Designing a minibinder against a Bacteroidota carrier domain-containing protein

The target is a carrier domain-containing protein from Bacteroidota.

Target sequence: MEDTVHVLKSFIQENILAEKTELDADTPLQDLGVDSFSLVEIVLFIERRYGQLIPDHLMVPDTFRTVRKLATIVDSLKEA

Starting minibinder: SNKKKKRELKERVEELKRRLEEIAGRASAEDIEELLDEVEEVLEELELSEEVLRRIRIAKRMARYFEIDQLKAFLVVVAEAIEAIEKRLQ

Predicted structure:
């Protein structure tokens, strides 16, 4: 969990956000200006980094609400 | 032949560009899904890099469940794919 949170925070901070904006695991990504185009990039990163395909039923906005929520889902796929 | 197939693909790309321009600003979810489907088909025929095709496929999977106000950003994914297709066809 915490490792996945750190990995996702780092990717989003370095590749999605325009500057070193403070990124908290519980801040809604929409509030930071992360749009659906950026979410496509985040999903691509997850699939490459973890070798996991997010199931279609989880490809919903709530999955991507926060880094913590997304990391929780990613970790659950590893355990399945 | 390769020359005839390339010309046909260029015509399809020009049609896709016109459709993208036409729906910009007033896109419906159906318009966006149709554009994603057609761009995917052209990308598959051209055997472009897996990365561009993966982005389109991810966008298609998300578009089914996202709100209309969020779908407009997927037009950026479409526009980038069209640019990649045009570059390959030059």
């Amino acid at each position: 969990m915490e490792d996945t949170v750190h990995v996702l925070k780092s990717f989003i901070q370095e590749n999605i956000l325009a500057e070193k904006t403070e990124l908290d695991a519980d801040t809604p990504l929409q509030d930071l200006g992360v749009d659906s185009f950026s979410l496509v990039e985040i999903v691509l990163f997850i699939e490459r980094r973890y070798g996991q395909l997010i199931p279609d039923h989880l490809m919903v906005p709530d999955t991507f609400r926060t880094v913590r929520k997304l990391a929780t889902i990613v970790d659950s796929l590893k355990e399945a | 032949s390769n020359k005839k197939k390339k010309r046909e693909l260029k015509e399809r790309v020009e049609e896709l560009k016109r459709r993208l321009e036409e729906i910009a600003g007033r896109a419906s979810a159906e318009d966006i899904e149709e554009l994603l489907d057609e761009v995917e088909e052209v990308l598959e025929e051209l055997e472009l890099s897996e990365e561009v095709l993966r982005r389109i496929r991810i966008a298609k999977r998300m578009a089914r469940y996202f709100e209309i106000d969020q779908l407009k950003a997927f037009l950026v994914v479409v526009a980038e794919a069209i640019e990649a297709i045009e570059k390959r066809l030059q």

All structures and outcomes here come from computed predictions, and no affinity has been measured.

What happens if we mutate the binder's glutamate 51 to proline, arginine 55 to glutamate, isoleucine 58 to valine and phenylalanine 66 to isoleucine? The predicted effect is strongly negative, and no reliable complex emerges. Glu51 and Arg55 had formed salt bridges with the target's Arg48 and Glu41, while Ile58 and Phe66 covered hydrophobic surface. A proline in helix 3, a reversed charge or the smaller side chains could each be responsible.

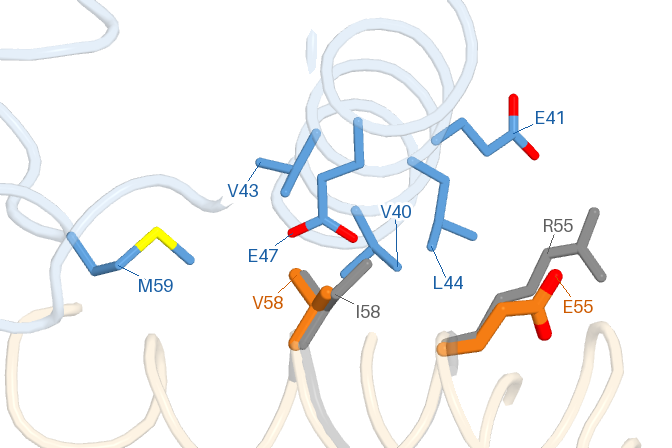
Isoleucine 58 to valine and arginine 55 to glutamate near target Val40, Glu41 and Leu44, with old side chains gray, new ones orange and target residues blue. Throughout, dashed lines are the polar contacts of just the one model drawn; the text follows the consensus of the predictions, so the two can differ.

How does the starting design take arginine 54 to lysine, alanine 59 to serine and alanine 73 to valine? Here the predicted effect is negative. Lys54 still rests on the target's Leu44, and position 59 still only grazes Val40. Val73 keeps the target's Ser36 and Phe37 but loses Asp35, so a branched side chain may fit poorly there, though it is not tested alone.

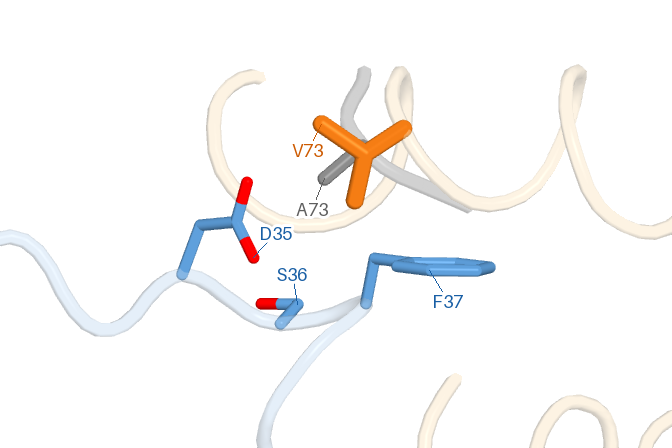
Alanine 73 to valine beside target Asp35, Ser36 and Phe37.

What about alanine 73 to glycine by itself? The predicted effect is positive, and this variant becomes the working design. The alanine's packing gives way to backbone hydrogen bonds from both Gly73 and Phe74 to the target's Ser36, and the binder's Val77 now reaches target Val40. Removing the methyl group probably lets helix 4 settle closer to the target.

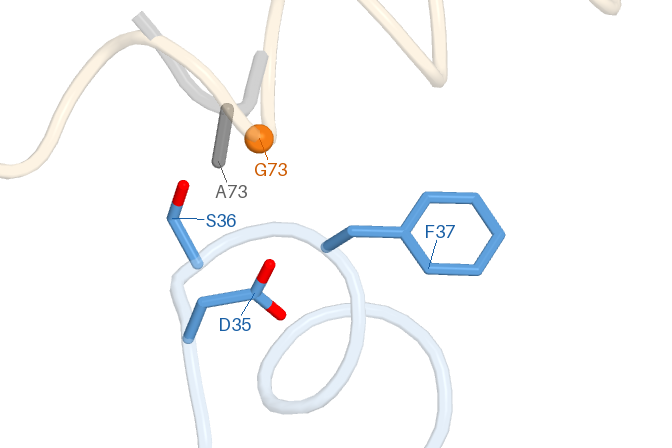
Alanine 73 to glycine beside target Asp35, Ser36 and Phe37.

What does tyrosine 65 to glycine do? The predicted effect is neutral, so the tyrosine stays. Its ring lay against the target's Val60, which glycine scarcely reaches. Elsewhere, the binder's Gln70 gains contact with target Pro61, while Glu51 loses its salt bridge to target Arg48. The ring appears dispensable.

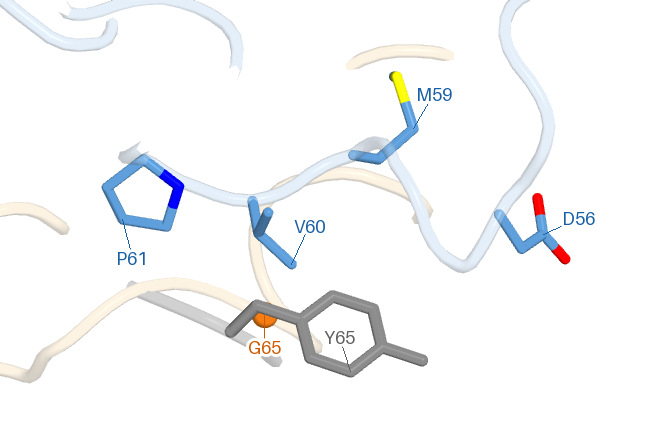
Tyrosine 65 to glycine near target Met59, Val60 and Pro61.

Suppose we combine isoleucine 58 to methionine, alanine 59 to arginine and leucine 71 to arginine? This has a large negative predicted effect, with no dependable placement of the binder. Ile58 had nestled against the target's Val40, Val43, Leu44 and Glu47, while Ala59 and Leu71 just brushed Val40 and Ser36. Methionine may fit less well, or the long, charged arginines may crowd the interface.

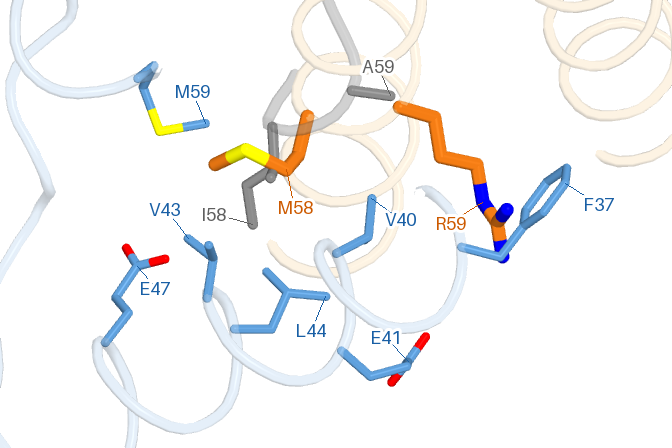
Isoleucine 58 to methionine and alanine 59 to arginine near target Val40, Val43 and Leu44.

Does valine 76 to alanine make a difference? The prediction is essentially unchanged, and valine is kept. Both side chains touch the target's Phe37, suggesting that the extra bulk of valine adds little.

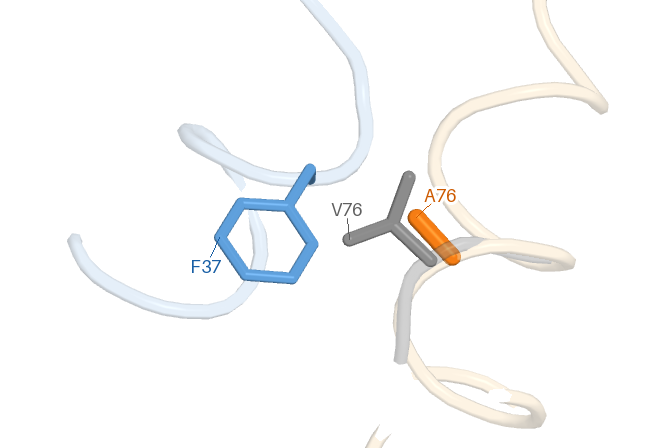
Valine 76 to alanine beside target Phe37.

What follows from arginine 54 to glutamine, arginine 55 to asparagine and glutamate 80 to arginine? Together they are neutral in predicted effect and are not adopted. Gln54 replaces a positive charge near the target's Arg48 with a hydrogen bond to it. Asn55 keeps target Val40 but gives up Leu44 and the Glu41 salt bridge, while Arg80 leans on target Phe37 as the glutamate did. A gain and a loss may be cancelling.

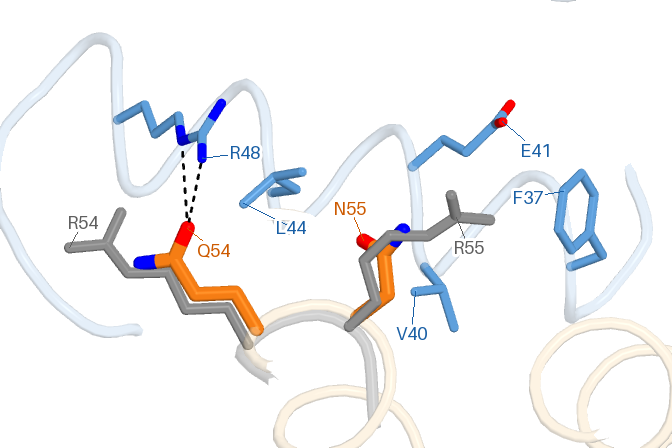
Arginine 55 to asparagine and arginine 54 to glutamine near target Glu41, Leu44 and Arg48.

And if arginine 55 to asparagine comes with phenylalanine 66 to serine and lysine 72 to arginine? The predicted effect is sharply negative. Asn55 loses the same contacts as before, and position 72 remains at the fringe of the target's Ser36. Phe66, in the loop between helices 3 and 4, had covered target Leu39, Val60 and Pro61, whereas the small, polar serine makes no lasting contact. Since Asn55 was tolerated in the previous variant, the missing ring is the likeliest cause.

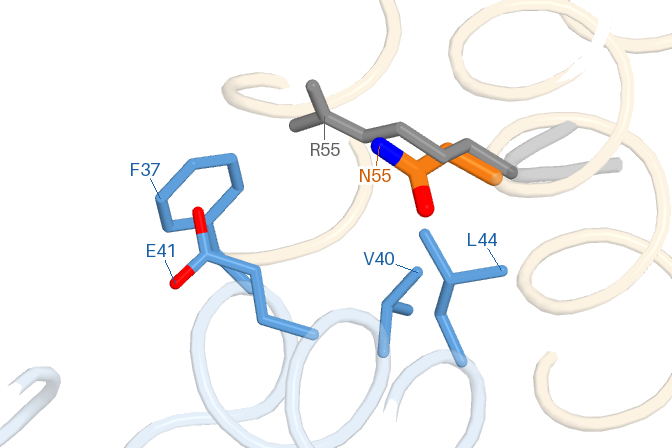
Arginine 55 to asparagine near target Val40, Glu41 and Leu44.

How do isoleucine 58 to lysine, lysine 72 to leucine, glycine 73 to tyrosine and phenylalanine 74 to tryptophan fare? They are heavily negative in predicted effect, leaving no credible bound structure. Lysine brings a charge to the greasy patch around the target's Val40, Val43 and Leu44. Tyrosine and tryptophan add bulk where the binder's backbone had bonded to target Ser36. Either problem might suffice.

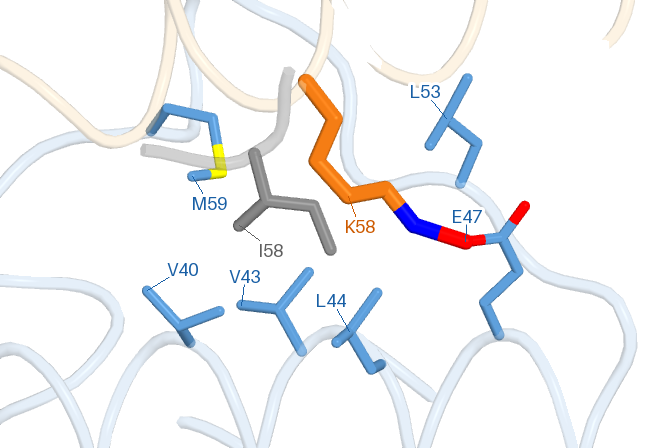
Isoleucine 58 to lysine among target Val40, Val43, Leu44 and Glu47.

Now what of glutamate 50 to aspartate, tyrosine 65 to glycine and phenylalanine 74 to leucine? Their predicted effect is positive, and all three enter the working design. Leu74 keeps the backbone hydrogen bond and packing with the target's Ser36 but lets go of Val40. The binder's Met62 trades target Phe64 for Ser36, and Gln70 gains Pro61. Gly65 was neutral alone and position 50 has no stable contact, so a better fit with leucine is plausible but unproven.

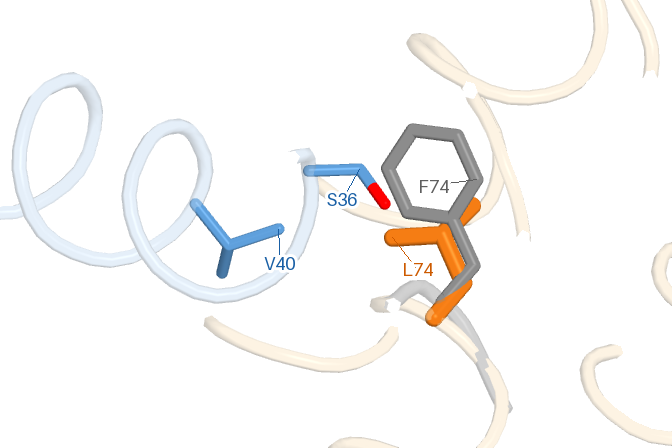
Phenylalanine 74 to leucine beside target Ser36 and Val40.

What would you expect from isoleucine 58 to glutamate, alanine 59 to phenylalanine and glutamine 70 to asparagine? The predicted effect is severely negative, and the binder's position becomes uncertain. Glutamate would sit on hydrophobic surface close to the target's own acidic Glu47. Phenylalanine may be too large beside target Val40, and the shorter asparagine may miss Gln70's contact with target Pro61. We cannot separate these explanations.

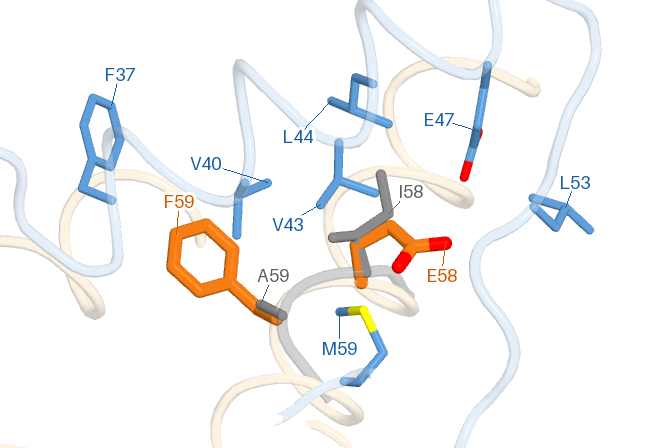
Isoleucine 58 to glutamate and alanine 59 to phenylalanine near target Val40, Leu44 and Glu47.

Where do arginine 54 to alanine, methionine 62 to isoleucine, lysine 72 to arginine and valine 76 to glycine take us? The predicted effect is positive, and the working design takes on all four. Ile62 holds the target's Leu39 and Val40 and exchanges Ser36 for Met59, a more hydrophobic partner. Ala54 gives up most contact with target Leu44 but removes the like charge near Arg48. Arg72 stays peripheral, Gly76 hardly reaches target Phe37, and Ile58 loses its contact with target Glu47. Better packing and less repulsion are both reasonable readings.

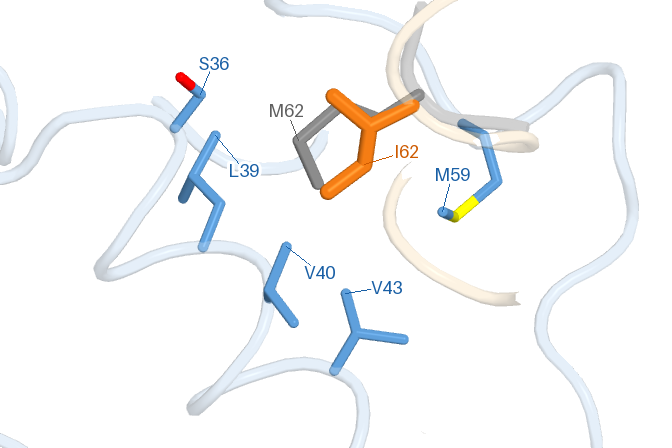
Methionine 62 to isoleucine among target Ser36, Leu39, Val40 and Met59.

Is anything changed by glutamate 8 to asparagine, lysine 10 to arginine, arginine 55 to lysine and valine 77 to threonine? The predicted effect is negligible, and the working design stands. Positions 8 and 10, in helix 1, make no sustained contact with the target. Lys55 preserves the salt bridge to target Glu41. Thr77 loosens the packing on target Phe37 and Val40, and Glu80 ends up near the like-charged target Glu41, with no evident net cost.

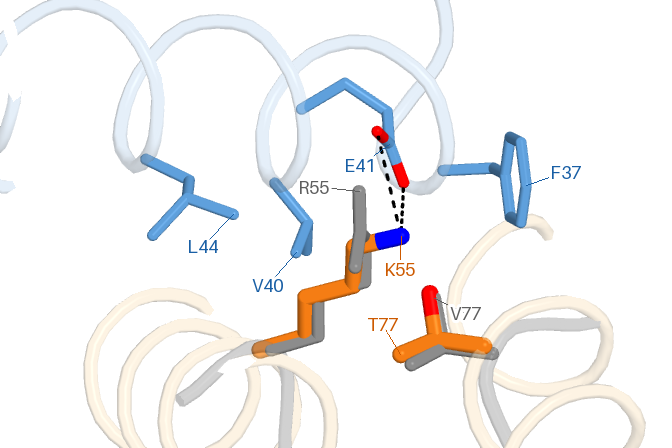
Arginine 55 to lysine and valine 77 to threonine near target Phe37, Val40 and Glu41.

What about the single mutation glutamine 70 to threonine? Its predicted effect is negative. The backbone hydrogen bond to the target's Ser36 survives, but the packing against Pro61 disappears. Glutamine's longer reach seems to be useful here.

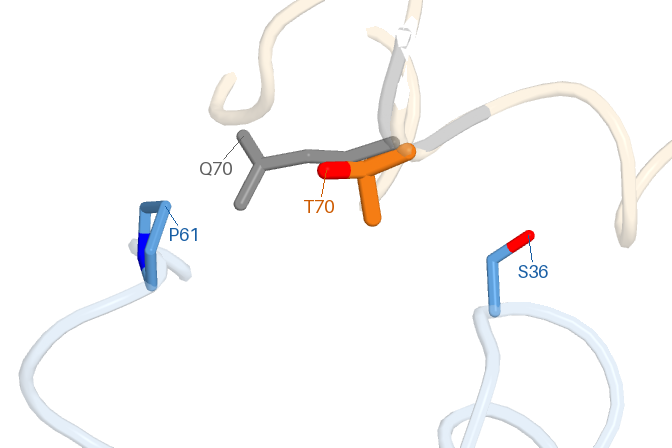
Glutamine 70 to threonine between target Ser36 and Pro61.

How does the design respond to isoleucine 62 to arginine, glutamine 70 to lysine, arginine 72 to histidine and leucine 74 to isoleucine? The predicted effect is strongly negative, and no trustworthy complex forms. Ile62 had sat among the target's Leu39, Val40 and Met59, an unwelcoming place for a charge. That is a natural suspect, but positions 70 and 74, both bonded through the backbone to target Ser36, change too.

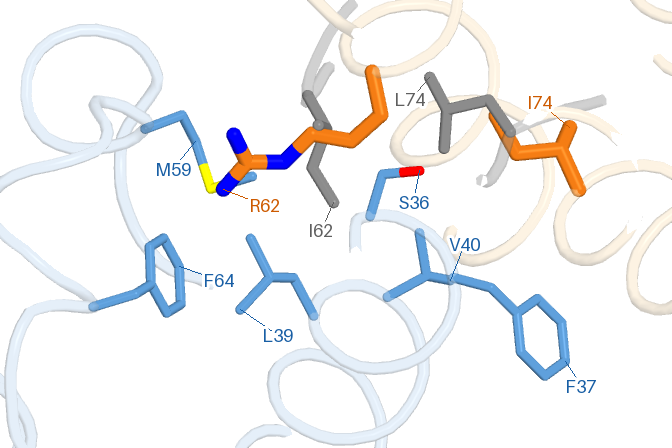
Isoleucine 62 to arginine and leucine 74 to isoleucine near target Ser36, Leu39, Val40 and Met59.

What comes of aspartate 50 to tyrosine, arginine 55 to isoleucine and arginine 61 to valine? We get a large negative predicted effect, and the binder shifts. Arg61 had formed salt bridges with the target's Glu47 and Asp56 and a hydrogen bond to the Ile54 backbone. Val61 instead lies on target Met59, Val60, Pro61 and Phe64, while Ile55 cannot pair with Glu41. Tyr50 reaches target Leu44 and the binder's Arg57 takes over the Glu47 and Ile54 interactions, but Ile58 loses Leu44 and Ile62 loses Leu39 and Val40. The arginines probably help hold helix 3 in register.

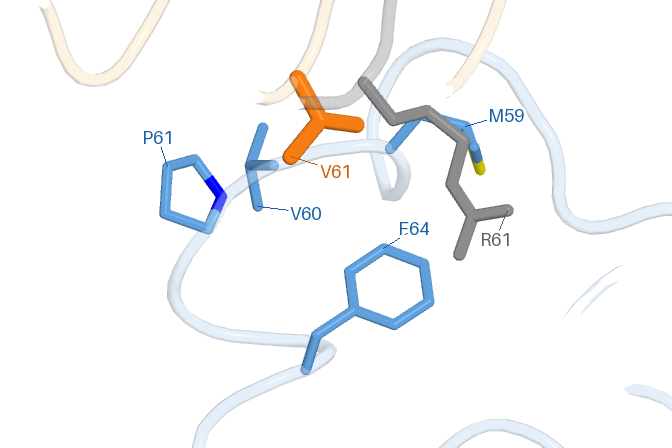
Arginine 61 to valine near target Met59, Val60, Pro61 and Phe64, with the old binder laid onto the new pose.

What if we make glutamate 51 to alanine, phenylalanine 66 to leucine and glutamate 80 to tyrosine? The predicted effect comes out negative. Ala51 gives up the salt bridge to the target's Arg48. Phe66 had spanned target Leu39, Met59, Val60, Pro61 and Phe64, a patch that leucine only skims. Tyr80 leaves target Phe37, and Gln70 slips off Pro61. Hydrophobic character alone may not be enough at 66, although the losses are shared.

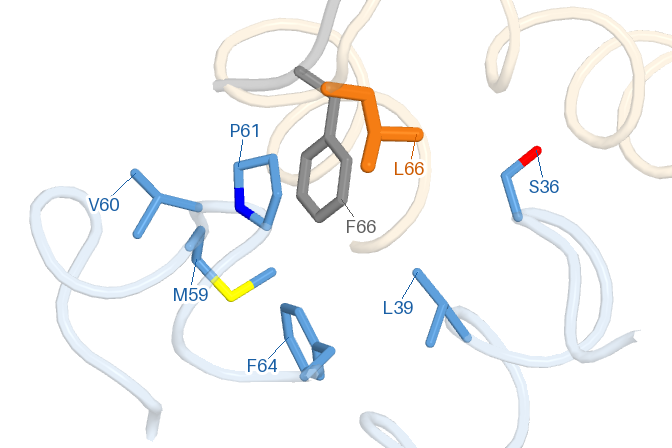
Phenylalanine 66 to leucine near target Leu39, Met59, Val60, Pro61 and Phe64.

And how do alanine 54 to leucine, arginine 61 to tyrosine, phenylalanine 66 to tyrosine and glutamate 80 to phenylalanine turn out? Their predicted effect is steeply negative. Tyr61 touches the target's Asp56 and Met59 but loses arginine's salt bridges and hydrogen bond. Tyr66 loses target Met59 and Phe64, and Phe80 misses Phe37. Leu54 adds packing on target Leu44 and Glu47, and the binder's Arg64 pairs with target Asp56, but these gains apparently cannot compensate.

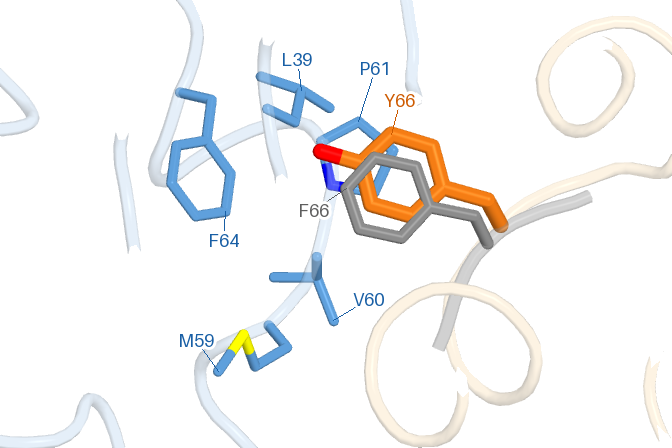
Phenylalanine 66 to tyrosine near target Leu39, Met59, Val60, Pro61 and Phe64.

The best design overall is therefore the working design, carrying Asp50, Ala54, Ile62, Gly65, Arg72, Gly73, Leu74 and Gly76. It is predicted to be far better than the start, with a confidently modelled interface.

Final sequence: SNKKKKRELKERVEELKRRLEEIAGRASAEDIEELLDEVEEVLEELELSDEVLARIRIAKRIARGFEIDQLRGLLGVVAEAIEAIEKRLQ

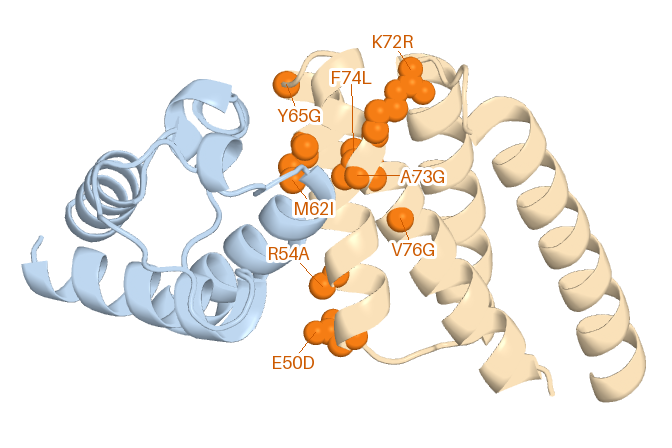
The whole final complex, with the target pale blue, the binder pale orange and side chains that differ from the start as orange spheres.

So what does this target want? The predictions favor a hydrophobic center, with binder Ile58 on target Val40, Val43 and Leu44, Ile62 on Leu39, Val40 and Met59, and Phe66 across the patch from Leu39 to Phe64. Around it they favor complementary charges: binder Arg61 for target Glu47 and Asp56, Glu51 for Arg48, and arginine or lysine at 55 for Glu41, though that last pairing can be lost in some company.

On helix 4, the predictions favor a close backbone approach to target Ser36, with glycine at 73, leucine at 74 and a glutamine at 70 that also reaches Pro61. Binder Val77 and Glu80 rest on target Phe37, while positions 54, 65 and 76 can be small. They argue against charges at 58 or 62, bulk at 59 or 73, and replacing Arg61 or Phe66, with the caution that these warnings come from variants carrying several mutations at once.